# Substitutions in a nanobody directed at a thiolation domain protein

The target was an amino acid thiolation domain containing protein from Pseudonocardiaceae.

Target sequence: MDSALADLGREYEVVVGRPLDRPHLDIFDLGLDSMAVLALIGRLRDLGYPVRMDDFVNAESLHEVARAMAGTRA

Starting nanobody, numbered sequentially rather than by an antibody scheme: QVQLVESGGGLVQAGGSLRLSCAASGSISIILRMGWYRQAPGKERELVAAIKTNGSTKYADSVKGRFTISRDNAKNTVYLQMNSLKPEDTAVYYCNFYVLDFDGNLPEFLSYWGKGTPVTVSS

The predicted pose of the binder on its target:
């Protein structure tokens, strides 16, 4: 969890230009557009996390996405 | 091209119930999330409830146990059942849809808002 959340937060900041300071919010409440989410997916896949658009759209929060990432890193 | 139409608001005494509806008209792409927000005079708009395509729901703490969000997939309609209403629930209620559409091959998130339906809860 901690390294997955740290990786998510780091890549989020690169893509969005702001720190992930509210990881309890979902992508819609964080105001992310589709291109930001696609870029974030690409970066996380480069780190070995097999994330998909559905993982972000359906998650109640980015913290939930990070939890799922922690369970699936190859 | 997508218009959201809310209905079901009005004046109700404390302890009463209302059911809000919001239907989408026009051409509909893939709906990702439906939600209800409210705004009382002098306050910021706040999320009340949301439902996603996989059926998962979330609620503001102030409405848990009293409000229920649901959807009718066949009608592209979202509902908010509001029970045990309190004067603090007085606000204009807005529905919101997040939709996935495509500009060429690129996915695009689109956000639609209704005009709002006033709810007044008298003591």
């Amino acid at each position: 969890m901690d390294s997955a959340l740290a990786d998510l937060g780091r890549e989020y900041e690169v893509v969005v230009g702001r720190p992930l300071d509210r990881p309890h919010l979902d992508i819609f409440d964080l105001g992310l557009d589709s291109m930001a989410v696609l870029a974030l997916i690409g970066r996380l896949r480069d780190l070995g996390y097999p994330v998909r658009m559905d993982d972000f759209v359906n998650a109640e929060s980015l913290h939930e996405v990070a939890r799922a990432m922690a369970g699936t890193r190859a | 091209q997508v218009q959201l139409v809310e209905s079901g608001g009005g004046l109700v005494q404390a302890g009463g119930s209302l059911r809000l509806s919001c239907a989408a008209s026009g051409s509909i792409s893939i709906i990702l999330r439906m939600g209800w927000y409210r705004q009382a005079p002098g306050k910021e708009r706040e999320l009340v409830a949301a439902i996603k395509t996989n059926g998962s729901t979330k609620y503001a703490d102030s409405v848990k146990g009293r409000f229920t969000i649901s959807r009718d997939n066949a009608k592209n309609t979202v509902y908010l059942q509001m029970n045990s209403l309190k004067p603090e629930d007085t606000a204009v209620y807005y529905c919101n849809f997040y939709v996935l559409d495509f500009d060429g091959n690129l996915p695009e998130f689109l956000s639609y808002w209704g005009k709002g339906t006033p709810v007044t809860v008298s003591s």

All structures and outcomes below came from computed models of the interface, and none was checked by experiment.

## 1. K58E

Lys58, in the nanobody's CDR2, formed a salt bridge with target Asp29. Reversing its charge was predicted to be harmless but brought no gain, so the starting design remained the parent. Glu58 packed against target Glu60 and lay close to the like charges of that residue and Asp26. This tolerance suggested that the original salt bridge contributed little.

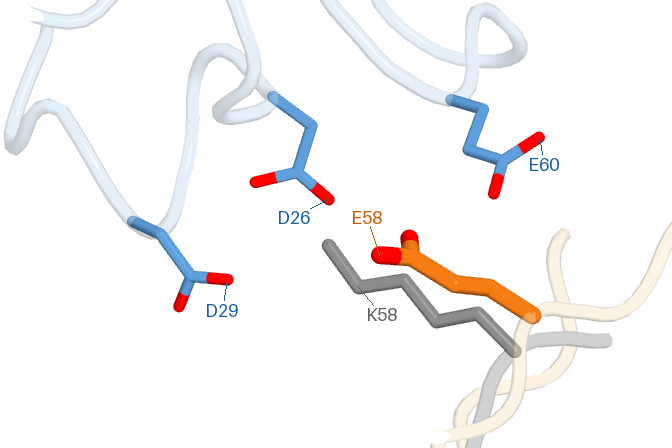
K58E beside target Asp26, Asp29 and Glu60, with the old side chain in gray, the new one in orange and target residues in blue. Throughout, dashed lines are the polar contacts of just the one model drawn; a bond that most other predictions lack is treated as absent in the text.

## 2. P107Q

Pro107 in CDR3 hydrogen-bonded through its backbone to target Ser34 and rested against Leu38. The glutamine mutant was predicted to bind worse and was set aside. It could not be placed reliably on the target, but the proline ring may have supplied both a nonpolar contact and a restraint on the loop, which a flexible, polar side chain would reproduce poorly.

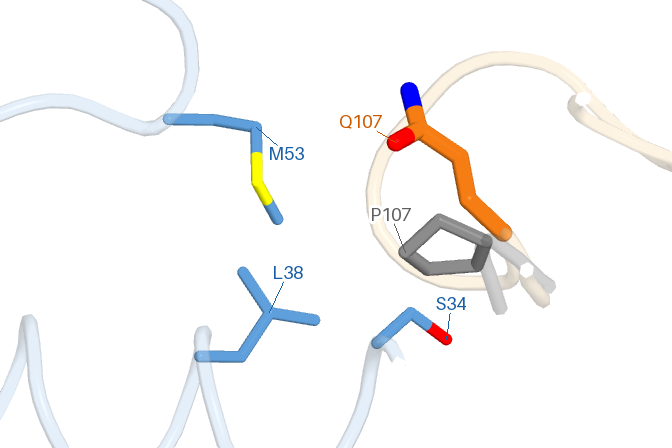
P107Q with target Ser34, Leu38 and Met53.

## 3. Y98Q/E108R

Two CDR3 residues changed together. Tyr98 had packed against target Phe28 and hydrogen-bonded to its backbone, while Glu108 only grazed target Ser34. The calculation favored the mutant, which became the parent.

Gln98 kept the packing on Phe28 without the hydrogen bond, and Arg108 made the same marginal contact as the glutamate. These contacts did not explain the gain. A more positive nanobody may have suited the acidic target, or a smaller residue may have fitted better beside Phe28, but neither substitution was tested alone.

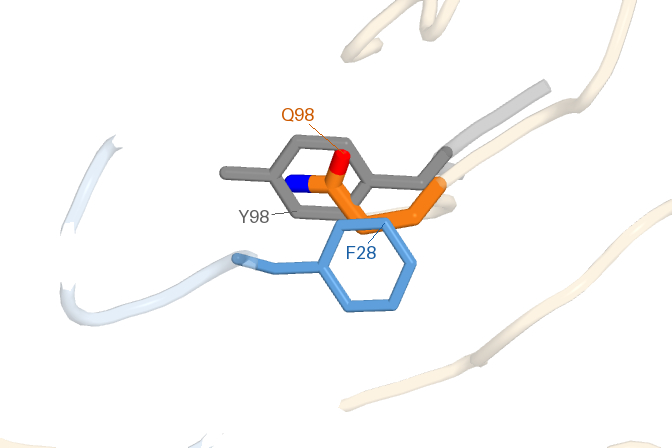
Y98Q with target Phe28.

## 4. R33S/L106F

Arg33 in CDR1 formed salt bridges with target Asp26 and Asp29 and lay against Phe28, whereas Leu106 in CDR3 had no lasting contact with the target. Replacing both was predicted to impair binding, and the parent was kept. No dependable structure of the complex emerged. Serine lacks the reach and charge to bridge the aspartates, a plausible cause, although the new phenylalanine may also have mattered.

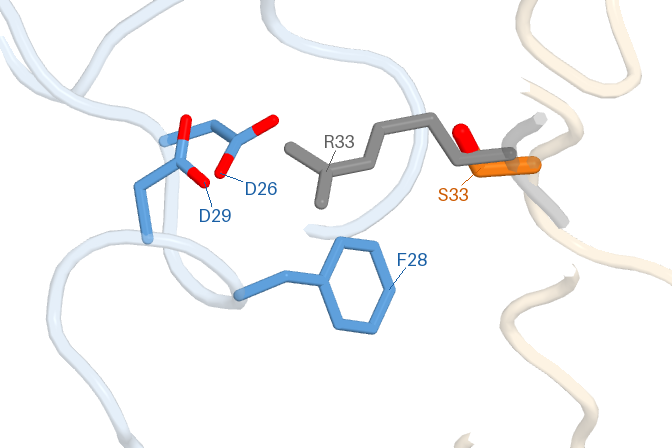
R33S with target Asp26, Phe28 and Asp29.

## 5. L32M/Q98I

The nanobody's Leu32, in CDR1, touched target Phe28 and Val57, and its Gln98 also leaned on Phe28. The double mutant was disfavored by the calculation and was dropped. Its position on the target was uncertain. Both substitutions reshaped the surface meeting the same aromatic ring, so either could have disturbed the fit.

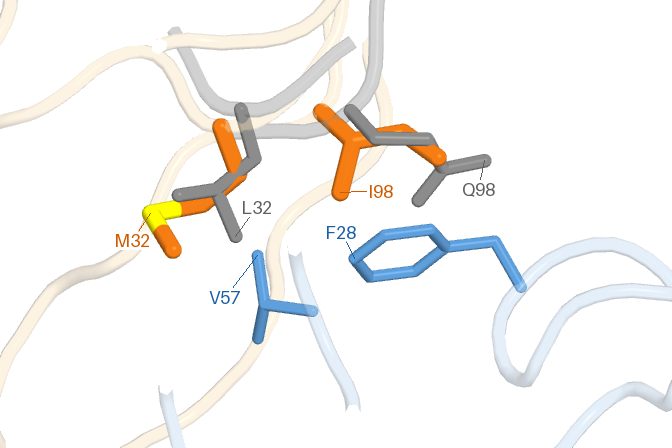
L32M/Q98I with target Phe28 and Val57.

## 6. T53G/V99I

Neither Thr53 in CDR2 nor Val99 in CDR3 touched the target consistently in the parent, although Thr53 had hydrogen-bonded to target Asn58 in the starting design. The pair of substitutions was predicted to be helpful, and both were carried forward.

Gly53 and Ile99 made no stable contacts either, leaving the gain without a direct explanation. Glycine permits unusual backbone angles and isoleucine adds nonpolar bulk, so either might have acted through the shape of its loop.

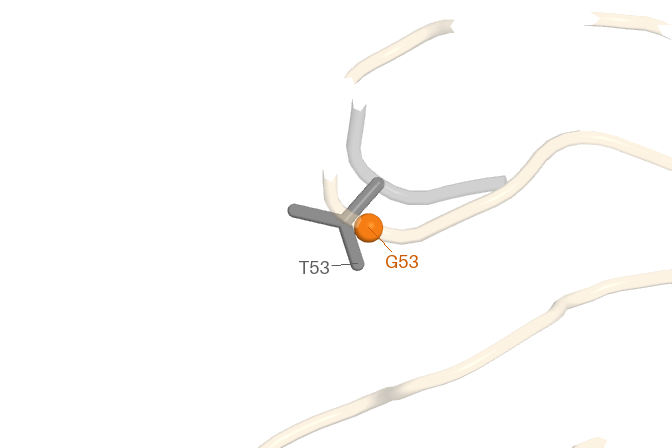
T53G, with no target residue near enough to be drawn.

## 7. K58N/F109H

In the new parent, the nanobody's Lys58 hydrogen-bonded to the backbone of target His24 and Glu60 and packed against the latter. Phe109 in CDR3 sat among target Ile27, Phe28, Asp33, Ser34, Met53 and Val57. The mutant was predicted to bind far worse and was discarded.

Its contacts could not be assigned with confidence. Histidine is smaller and more polar than phenylalanine and probably suited this largely nonpolar pocket poorly. The earlier tolerance of K58E also pointed toward position 109, without excluding an effect of K58N.

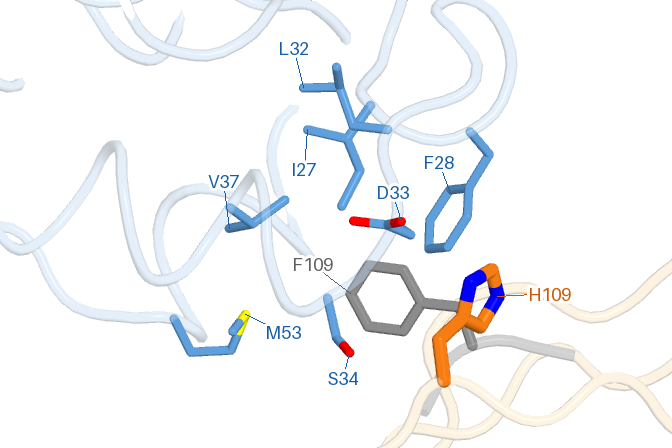
F109H with target Ile27, Phe28, Leu32, Asp33, Ser34, Val37 and Met53.

## 8. R33M/F109L

This mutant replaced Arg33, the partner of target Asp26 and Asp29, together with the pocket residue Phe109. The calculation strongly disfavored it, and the parent stood. No reliable binding arrangement was found. Methionine offers length without charge, and leucine offers nonpolar character without a broad, flat ring. Either loss, or both, could have accounted for the result.

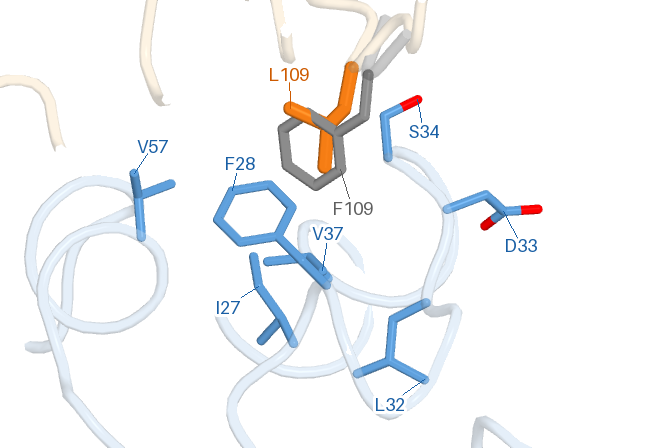
F109L with target Ile27, Phe28, Leu32, Asp33, Ser34, Val37 and Val57.

## 9. L106I/P107N

In CDR3, Leu106 still had no regular partner, while Pro107 packed against target Ser34 and Leu38 and made a backbone hydrogen bond to Ser34. The substitutions were predicted to be harmful and were not retained.

Ile106 likewise found no partner. Asn107 preserved the hydrogen bond but lost the packing, and the nanobody's Phe109 lost contact with target Val57. Taken with P107Q, this suggested that the proline ring mattered beyond the backbone bond, perhaps by positioning Phe109, though L106I could have contributed.

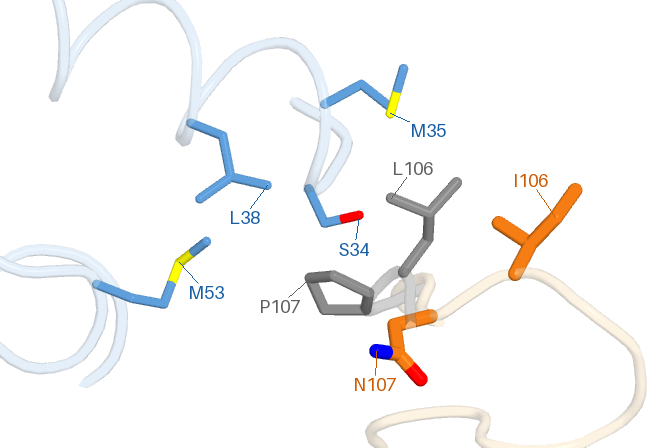
L106I/P107N with target Ser34, Met35, Leu38 and Met53.

## 10. Q98L

Gln98, the CDR3 residue resting on target Phe28, was exchanged for leucine, which is similar in size but nonpolar. This was predicted to impair binding severely, so glutamine stayed.

Leu98 still touched Phe28, and the differences appeared elsewhere. The nanobody's Arg33 lost its packing on Phe28, and framework Tyr37 lost its hydrogen bond to target Asp29. Its Lys58 gained a salt bridge to Asp29 but released the backbone of target His24. A polar group at position 98 may therefore have helped organize neighboring contacts, a reading also consistent with the decline of the mutant containing Q98I.

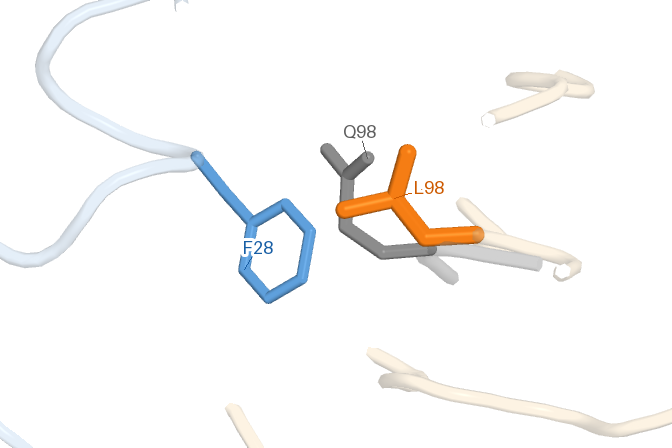
Q98L with target Phe28.

## 11. K58N/F109K

The nanobody's Lys58, bonded to the target backbone at His24 and Glu60, again became asparagine, this time with lysine replacing Phe109 in the pocket. Predicted binding was much worse, and the parent was unchanged. The geometry of the complex remained unresolved. Burying a charge among target Ile27, Phe28, Met53 and Val57 would probably be costly even with Asp33 nearby, although the share due to K58N was unknown.

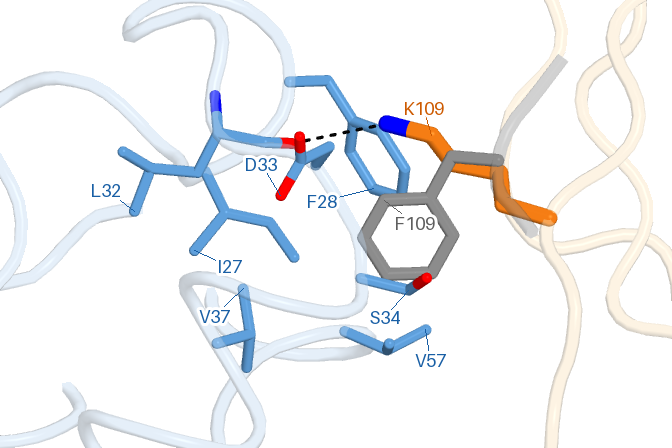
F109K with target Ile27, Phe28, Leu32, Asp33, Ser34, Val37 and Val57.

## 12. R33Y

Arg33 in CDR1, which paired with target Asp26 and Asp29 and touched Phe28, was changed on its own to tyrosine. The substitution was predicted to be very harmful and was rejected. The mutant had no well-defined placement. Tyrosine can pack against an aromatic ring and donate a hydrogen bond, but it cannot supply a positive charge, which was probably central to the arginine's role.

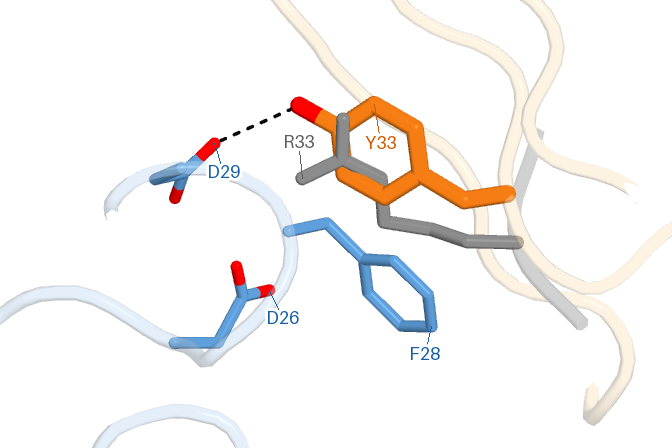
R33Y with target Asp26, Phe28 and Asp29.

## 13. R108L/F109D

Of these CDR3 neighbors, Arg108 merely brushed target Ser34, while Phe109 occupied the pocket lined by target Ile27, Phe28 and Met53. The mutant was heavily disfavored by the calculation and went no further. It yielded no trustworthy contacts. Aspartate would remove the ring and bring a negative charge near target Asp33, and losing Arg108 may have further reduced attraction to the acidic surface.

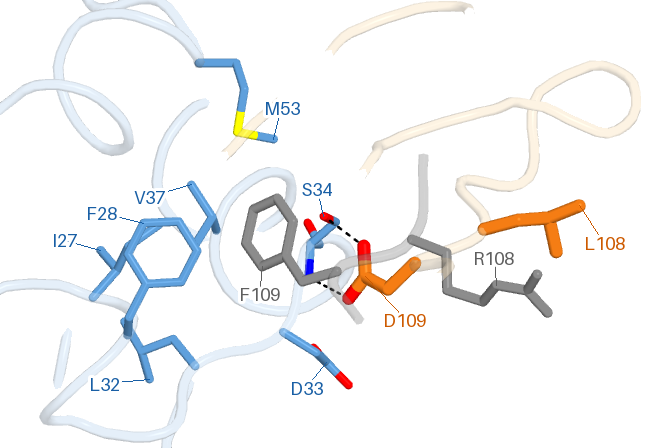
R108L/F109D with target Ile27, Phe28, Leu32, Asp33, Ser34, Val37 and Met53.

## 14. L32Y

The nanobody's Leu32, seated against target Phe28 and Val57, was replaced by tyrosine. The mutant was predicted to bind far worse, and leucine was kept. Without a credible model of the complex the cause could only be inferred: the space beside these nonpolar residues may have been too tight for a long, rigid ring, or inhospitable to its hydroxyl group.

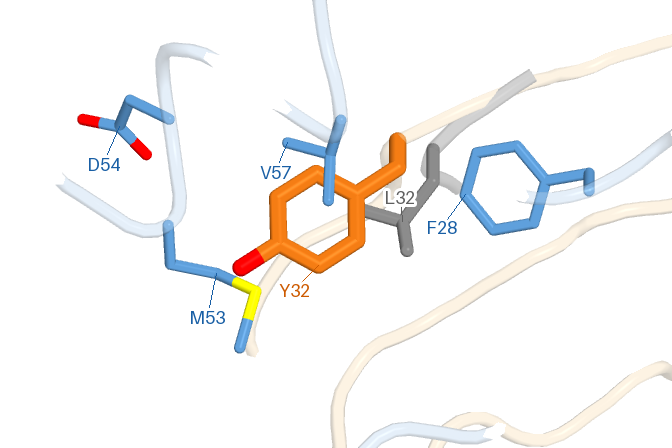
L32Y with target Phe28, Met53, Asp54 and Val57.

## 15. R33W

Tryptophan was introduced in CDR1 where Arg33 had met target Asp26, Phe28 and Asp29. It was predicted to impair binding greatly, and the parent was retained. The nanobody could not be confidently oriented on the target. As with tyrosine, aromatic surface apparently could not stand in for the salt bridges, and the bulky indole may also have crowded the site.

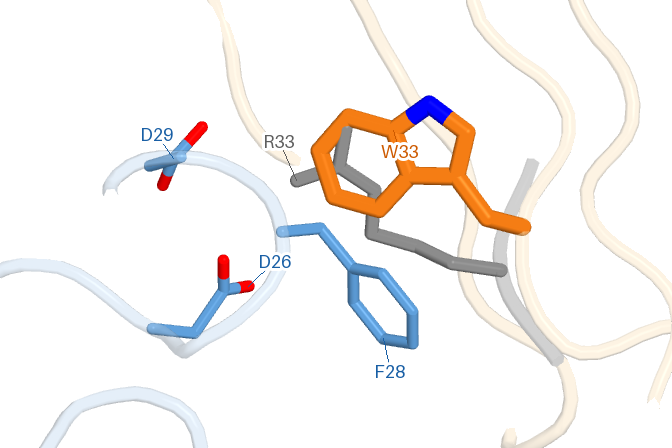
R33W with target Asp26, Phe28 and Asp29.

## 16. R33Q/F109Y

Glutamine replaced Arg33 opposite the target's aspartates, and tyrosine added a hydroxyl to the pocket-filling ring of Phe109. The calculation disfavored this combination by a wide margin, so neither substitution was adopted. The mode of binding was uncertain. A neutral amide cannot form salt bridges, and a hydroxyl is costly to bury without a partner, but the two effects could not be separated.

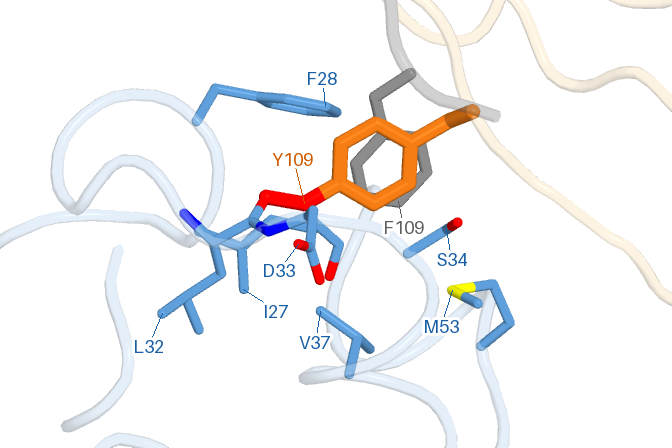
F109Y with target Ile27, Phe28, Leu32, Asp33, Ser34, Val37 and Met53.

## 17. K52F

Lys52 in CDR2 formed a salt bridge with target Asp26, hydrogen-bonded to the backbone of Val57 and Ala59, and touched Asn58. Its replacement by phenylalanine was predicted to improve binding greatly, and the mutant became the parent.

Phe52 packed against target Asp26, Asn58, Ala59 and Glu60. The nanobody's Lys58 left the backbone of target His24 and took up a salt bridge with Asp26. Its Asn54 gained a backbone hydrogen bond to target Asn58, and its Phe109 reached target Val37. The ring probably covered this surface without the cost of stripping water from a lysine, while Lys58 made up for the lost ion pair.

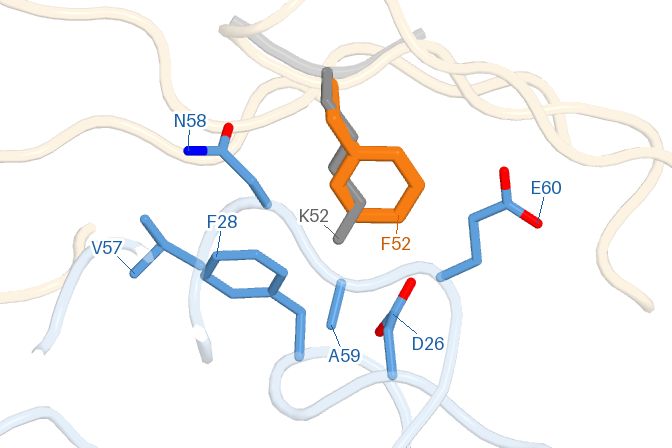
K52F with target Asp26, Phe28, Val57, Asn58, Ala59 and Glu60.

## The resulting design and what the predictions favored

The best design overall carried K52F/T53G/Y98Q/V99I/E108R. It was predicted to bind far better than the starting nanobody, and its interface was modelled with confidence.

Final sequence: QVQLVESGGGLVQAGGSLRLSCAASGSISIILRMGWYRQAPGKERELVAAIFGNGSTKYADSVKGRFTISRDNAKNTVYLQMNSLKPEDTAVYYCNFQILDFDGNLPRFLSYWGKGTPVTVSS

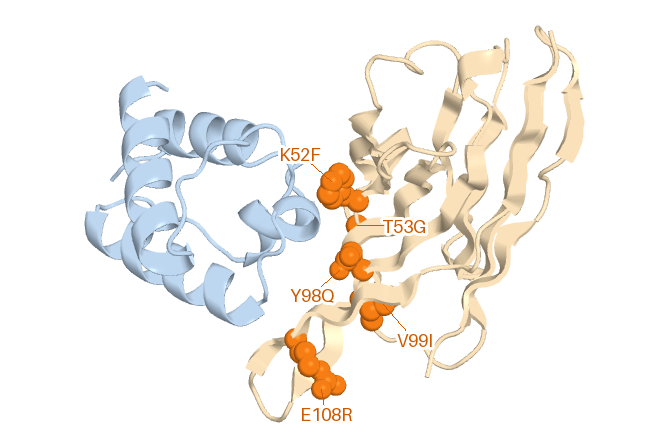
The whole final complex, with the target in pale blue, the nanobody in pale orange and side chains that differ from the start as orange spheres.

The predictions favored a binder that surrounded target Phe28, here with Leu32, Arg33, Gln98 and Phe109, while meeting the nearby aspartates with charged and polar groups. Binder position 33 called for arginine to bridge target Asp26 and Asp29, supported by a hydrogen bond from Tyr37. Position 109 appeared to need phenylalanine in the largely nonpolar pocket: every mutant lacking it fared far worse, although each carried a second substitution.

Around this core, the calculation preferred a binder with compact, nonpolar leucine at 32, polar glutamine at 98 and rigid proline at 107, against target Ser34 and Leu38. At 52 it strongly preferred phenylalanine, lying along target Asn58 to Glu60, even over a lysine with good polar contacts. Position 58 tolerated charge reversal in the starting design, but its lysine later paired with target Asp26, so that freedom may not have persisted. Gly53, Ile99 and Arg108 arrived in favored pairs, and their individual value remained unknown.

The changes to avoid, according to the predictions, were neutral or aromatic residues at binder position 33, tyrosine at 32, aliphatic residues at 98, amide side chains at 107 and, most likely, smaller, polar or charged residues at 109.